# Designing a minibinder for an ETS domain-containing protein

The target is an ETS domain-containing protein from Gnathostomata, the jawed vertebrates.

Target sequence: MSPNKIKCSTDIKQHEKPPNSRTNPHRRGQSVHLWEFVRDLLLNPTENSEILRWEDRQAGIFRVIKSNAFAQLWGSKKNNKEMNYEKLSRALRHYYKSGILERVDGRLMYKFGEKAYGWKETWSL

Starting binder sequence: QAEEEDERDREERERDRAFMQRAQTYIERAAASTDRNKVRIYNIFLDFLEGDIGSDEAKRRVLRLLQ

Here is the predicted structure of the unmutated complex.
């Protein structure tokens, strides 16, 4: 019997097998995934600290502070003026299937999961 | 001005919501066909949610996979 009973969600989130450098297009600028954008904003607090904030830096837990501003900022990067937080919040929850984010209790709160790379680094270095 | 933005937002939200409600069915049908289709539909839906493509384009891509 196939592995249909379980971890299919884990398998499908592996749309590319190696999750590190091959899936690391964020430095190209145009094809950045939302979770990478969130990570980079949290690691560079001087620019947008009022939009997103670490809730527990060591655990990788963050909070969305200004949800509409967050959607506008992301929409501007994607050249999509129709972006809204309803779609963004569903994108963040969609990451639960892939292990990029994990669910945590709390409104507007999210946690980086096992498949999210680069958020543990110390900034300014 | 505000009324025009509200109407546009409402129409887009309804279109997106309709697609999001239907997307679960497409995911289930693709899962019944192949594991590759599951990954492809996951990525199409992610592209839609992240704002790379609109709901009409996302629907078209999903339907092409299910032919």
């Amino acid at each position: 019997m196939s592995p249909n009973k379980i971890k299919c969600s884990t398998d499908i989130k592996q749309h590319e097998k190696p999750p590190n450098s091959r899936t690391n297009p964020h430095r190209r600028g145009q094809s950045v995934h939302l979770w990478e954008f969130v990570r980079d904003l949290l690691l560079n607090p001087t620019e947008n600290s009022e939009i997103l904030r670490w809730e527990d830096r060591q655990a990788g837990i963050f909070r969305v502070i200004k949800s509409n501003a967050f959607a506008q900022l992301w929409g501007s990067k994607k050249n999509n003026k129709e972006m809204n937080y309803e779609k963004l919040s569903r994108a963040l929850r969609h990451y639960y299937k892939s292990g990029i984010l994990e669910r945590v209790d709390g409104r507007l709160m999210y946690k980086f999961g096992e498949k999210a790379y680069g958020w543990k680094e110390t900034w300014s270095l | 001005q505000a009324e025009e933005e509200d109407e546009r937002d409402r129409e887009e939200r309804e279109r997106d919501r309709a697609f999001m409600q239907r997307a679960q069915t497409y995911i289930e049908r693709a899962a019944a066909s192949t594991d590759r289709n599951k990954v492809r539909i996951y990525n199409i839906f992610l592209d839609f949610l992240e704002g790379d493509i609109g709901s009409d384009e996302a629907k078209r891509r999903v339907l092409r996979l299910l032919q």

All structures here are predictions, and each mutation's effect is computed from them rather than measured.

## The end of binder helix 2

The first mutant, L49Y, ranks better than the starting design. Like the leucine, the tyrosine lies against the target's R90, A91 and H94, but the pose shifts and binder M20 now reaches target K87. A broad aromatic ring may cover this shallow-looking patch more fully. L49Y becomes the template, the best design so far, on which the next mutations are made.

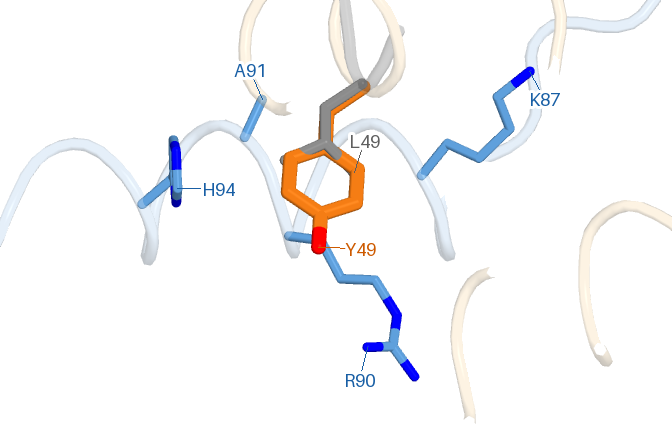
L49Y beside target K87, R90, A91 and H94, with the old side chain gray, the new one orange and target residues blue. The close-ups each come from a single predicted structure, whose polar contacts are dashed; a bond that most other predictions lack is treated as absent in the text.

E50F is predicted to destabilize the complex greatly. The glutamate hydrogen-bonds to the target's H33, Y95 and L34 backbone. Phenylalanine keeps the backbone bond to target W74 and packs against H15, L34, A91, H94 and Y95, but its ring cannot replace the carboxylate's bonds. The binder also moves, and its Y49 loses target H94. Extra packing apparently cannot pay for these losses.

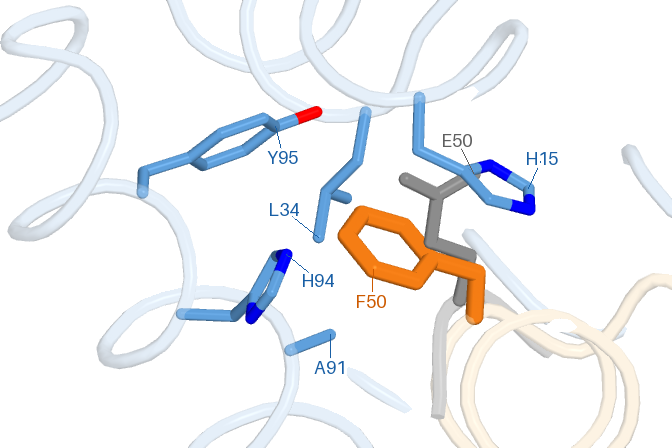
E50F with target H15, L34, A91, H94 and Y95, the old binder overlaid on the new pose.

Y42L/L46M/E50Y ranks far worse, and no reliable pose emerges. In the template, binder Y42 meets target H94, K97 and S98, while L46 rests on target H94 and Y95. With both changed along with E50, the blame cannot be divided.

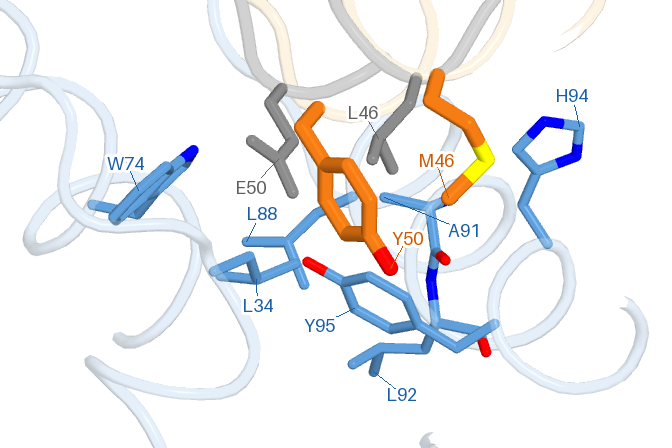
E50Y and L46M overlaid on the template's pose, near target L34, W74, A91, H94 and Y95.

F48H/R61Q is predicted to be very harmful, and the binder's placement becomes uncertain. Binder F48 packs against target K87, whereas R61, in helix 3, has no lasting contact. A lysine's long hydrocarbon stem suits a nonpolar ring, so the more polar histidine is the likelier culprit, though it is not tested alone.

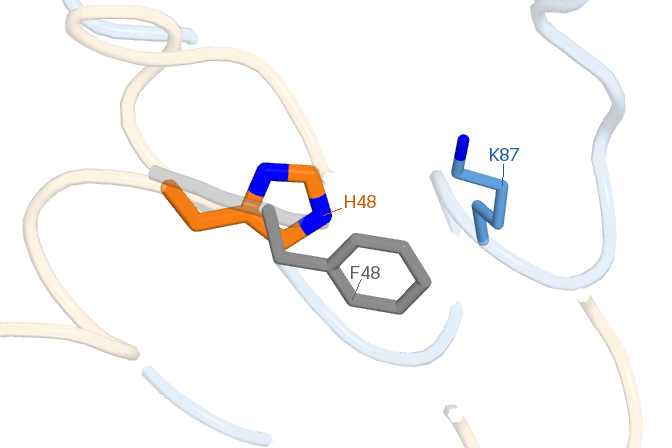
F48H overlaid on the template's pose beside target K87.

E50V/D52H/I53Y also ranks far below the template, with no dependable pose. It removes the carboxylate of binder E50 and that of D52, which forms a salt bridge with target K78; I53 has no stable contact. Losing both acids in this basic neighborhood is a plausible cause.

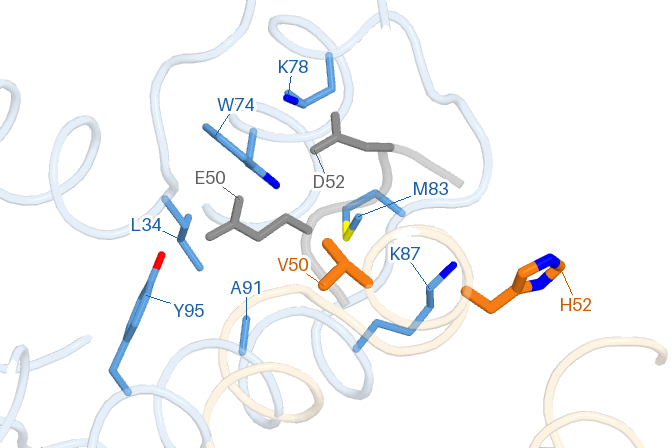
E50V and D52H overlaid on the template's pose, near target L34, W74, K78 and Y95.

E50G alone is predicted to be severely destabilizing, and the binder cannot be placed with confidence. Glycine deletes the side chain that reaches target H33, L34 and Y95, and may also loosen the helix. Since a large ring and no side chain both fare badly, the glutamate's hydrogen bonding probably matters.

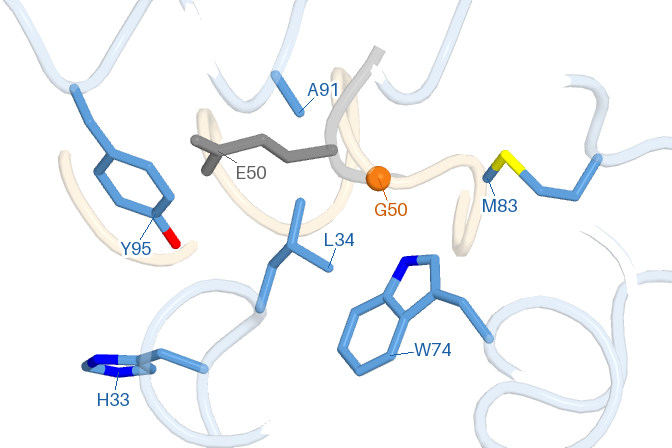
E50G with target H33, L34, W74 and Y95 among the surrounding residues.

## Along helix 2 and into the following loop

Y42R ranks much worse. Arginine keeps the backbone bond to target H94 but gives up the tyrosine's packing on H94 and S98 and its hydrogen bond to S98. It also brings a positive charge close to target K97. In the shifted pose, binder L46 gains target A91, while Y49 loses target H94 and E50 loses target H33. Repulsion and poorer seating may both contribute on this template.

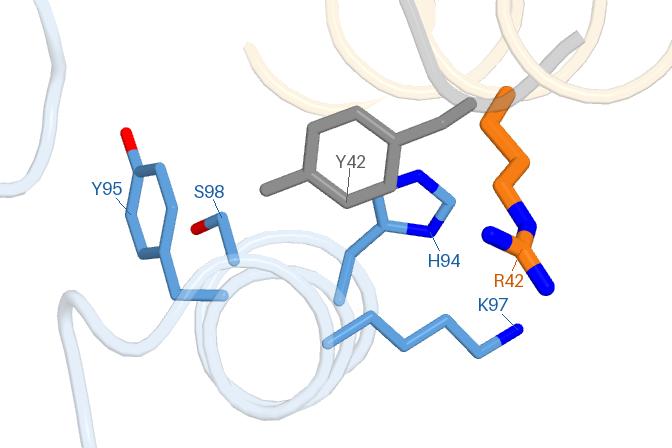
Y42R beside target H94, Y95, K97 and S98.

Y49I/D52K/R61E is predicted to do great harm and yields no trustworthy pose. Isoleucine replaces the ring lying on target R90, A91 and H94, and lysine puts a like charge where binder D52 pairs with target K78. Either could be costly, and an indirect effect of R61E cannot be excluded.

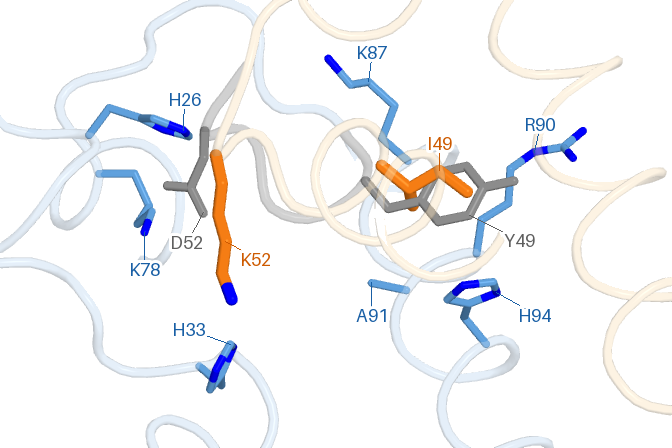
D52K and Y49I overlaid on the template's pose, near target K78, K87, R90, A91 and H94.

## Helix 1 and the flanks of helix 2

D9R/A23E is predicted to stabilize the complex. Binder D9 sits near target E82, acid against acid; arginine turns this into a salt bridge, although it also approaches target K81. The new E23 hydrogen-bonds to target H94, which the alanine does not reach. As the pose adjusts, binder L46 gains target A91 and Y49 gains target K87, while the bonds from Y42's backbone to target H94 and from E50 to target H33 disappear. Either mutation could account for the gain, and both enter the template.

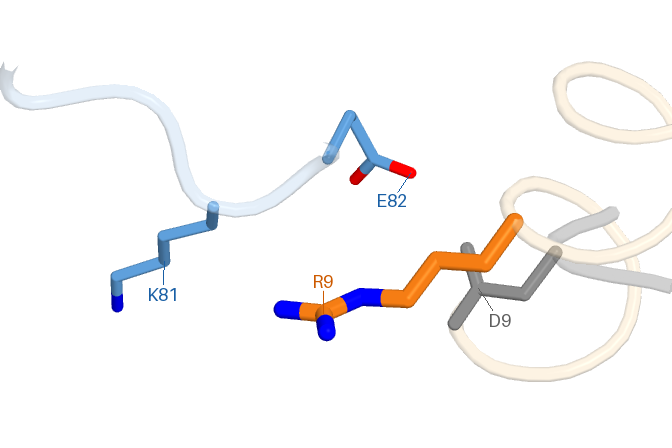
D9R beside target K81 and E82.

K38E is predicted to be harmless but no help. Neither side chain makes a steady contact with the target, which probably explains why reversing the charge matters so little. The template keeps K38.

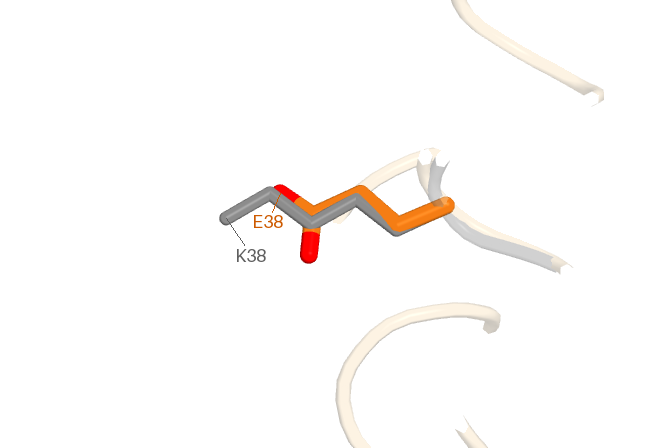
K38E, with the old binder overlaid on the new pose and no target residue near enough to draw.

With G51Y, the design ranks far worse. The binder's loop glycine makes a backbone hydrogen bond to target N80, whereas tyrosine only grazes target K78, N80 and M83. The pose shifts and the bridge from binder R9 to target E82 breaks. Glycine can adopt backbone angles that other residues resist, and this turn may need them.

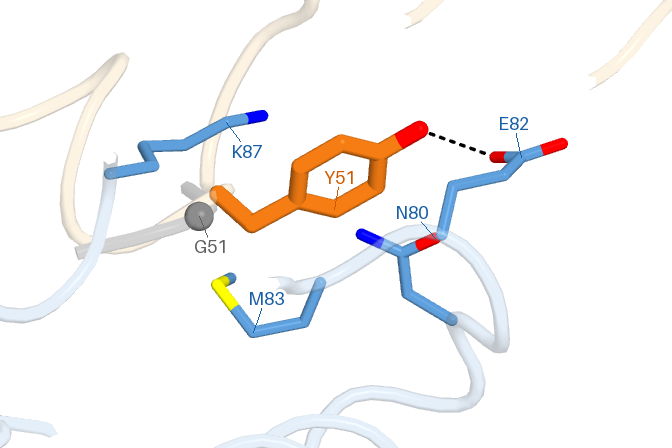
G51Y near target N80, E82, M83 and K87.

N37A/I41V/Y42R ranks better and becomes the template. Positions 37 and 41 have no steady target contact before or after. R42 packs on target H94 and K97 as the tyrosine does, though without its hydrogen bond to the H94 backbone. The pose shifts, letting binder E23 form a salt bridge and Y49 a hydrogen bond with target R90. Y42R alone fared very badly on the earlier template, so its effect seems to depend on context: the accompanying mutations, the changes in helix 1, or both.

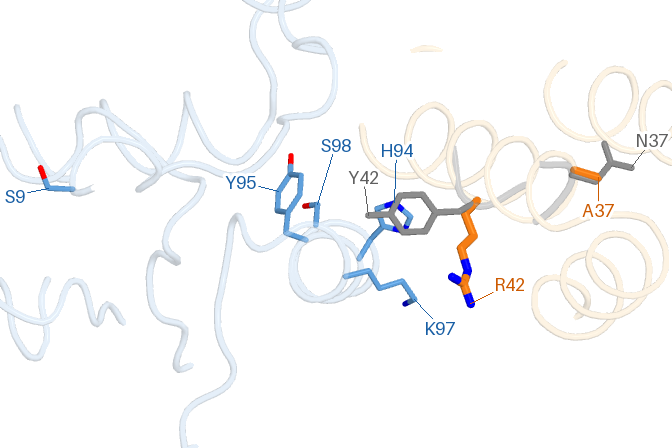
Y42R and N37A with target S9, H94, Y95, K97 and S98.

## Across both helices

M20Y/R42D/E50F is predicted to be strongly destabilizing. Binder M20 spans target E86, K87 and R90; tyrosine hydrogen-bonds to E86 and retains K87, but leaves R90. The short D42 lets go of target H94 and K97. F50 again trades hydrogen bonding to target Y95 for packing, and binder L46 slips off target A91 and Y95. Its earlier result makes E50F a suspect, though the other mutations may contribute.

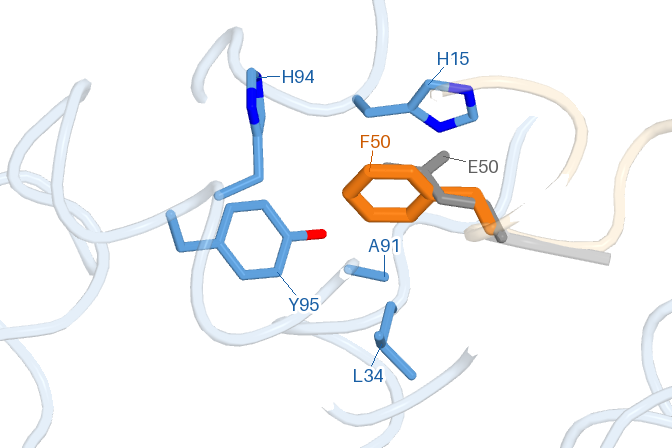
E50F with target H15, L34, A91, H94 and Y95, the old binder overlaid on the new pose.

T25D/T34S/N43H leaves the ranking essentially unchanged and is not kept. None of these binder positions holds a steady target contact in either form. Binder L46 loses its packing on target H94, at no evident cost.

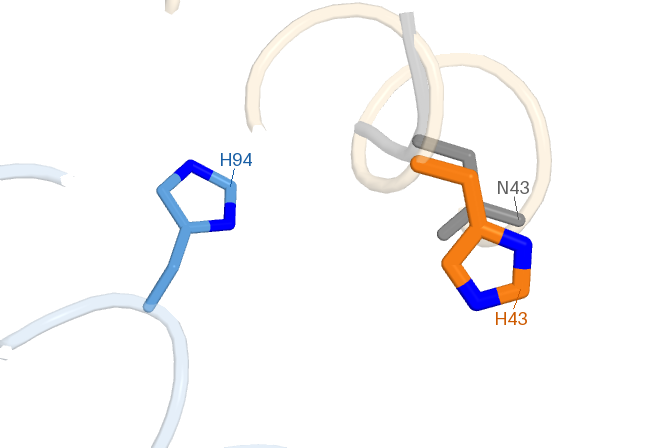
N43H near target H94.

R9E/L46I/D52E is predicted to be harmful. E9 loses the salt bridge to target E82, and the differently branched I46 keeps target H94 but no longer reaches A91 or Y95. E52 preserves the bridge to target K78, making it the least obvious suspect. Binder E23 also parts from target R90. The cost plausibly comes from lost charge pairing and packing together.

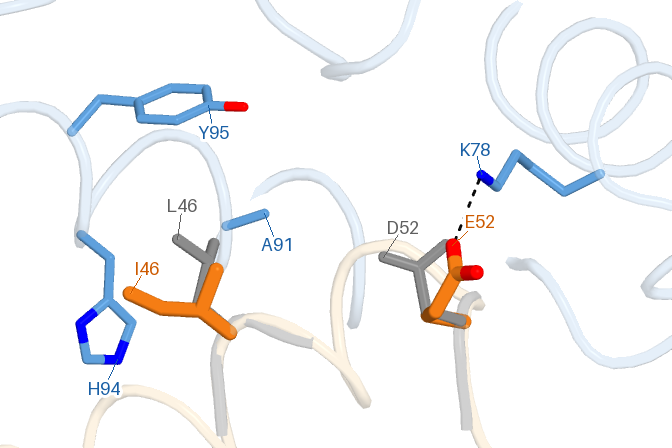
L46I and D52E with target K78, A91, H94 and Y95.

R9H ranks about level with the template, which keeps its arginine. Histidine replaces the salt bridge to target E82 with a hydrogen bond and packing, suggesting that a suitable donor can serve here without a full positive charge.

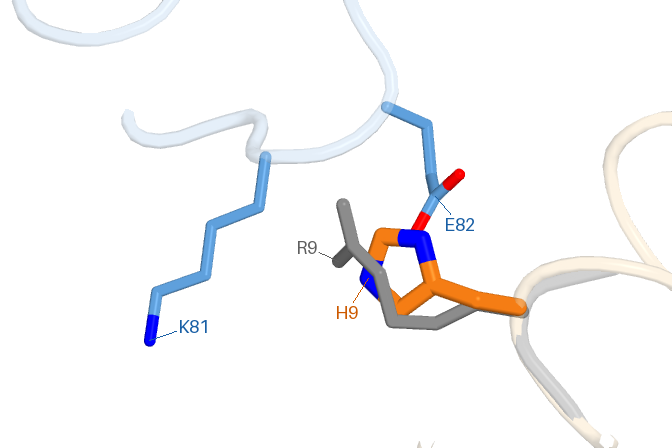
R9H beside target K81 and E82, the old binder overlaid on the new pose.

F48Q is predicted to destabilize the complex severely, leaving no convincing pose. It removes the ring that rests on target K87, this time with no other mutation involved. Together with the histidine mutant, it suggests that position 48 needs nonpolar bulk, perhaps to support the binder's own fold as well.

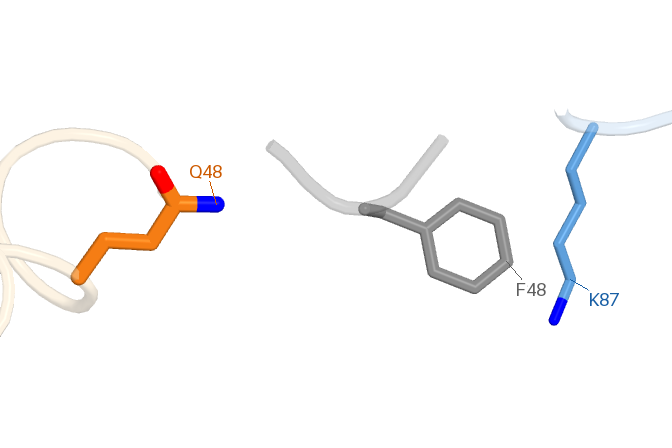
F48Q overlaid on the template's pose beside target K87.

## The whole interface

The best design carries D9R/A23E/N37A/I41V/Y42R/L49Y. It ranks far better than the start, and its interface is predicted with confidence.

Final binder sequence: QAEEEDERRREERERDRAFMQREQTYIERAAASTDRAKVRVRNIFLDFYEGDIGSDEAKRRVLRLLQ

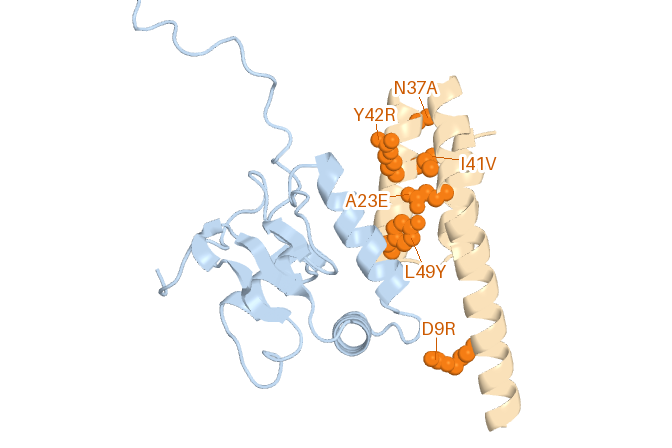
The final complex, with the target pale blue, the binder pale orange and side chains that differ from the start as orange spheres.

The predictions favor a binder anchored by the end of helix 2 and its loop. They favor nonpolar F48 against target K87, aromatic Y49 over target K87, R90 and A91, and E50 bonded to target Y95 beside L34 and W74. The loop appears to want glycine at 51, next to target N80, and an acid at 52, facing target K78. On less direct evidence, leucine suits position 46, against target A91, H94 and Y95.

Along helix 1, the favored design matches charges: arginine at 9 faces target E82, with histidine doing about as well, while D16 and E23 pair with target K87 and R90, and M20 packs between them. Position 42 can carry tyrosine or arginine against target H94 and K97, but arginine is favored only in the later context.

The predictions argue against polar replacements for F48, hydrophobic residues or glycine at 50, and bulk at 51. More tentatively, they disfavor an acid at 9 and a base at 52, each of which would face a like charge on the target.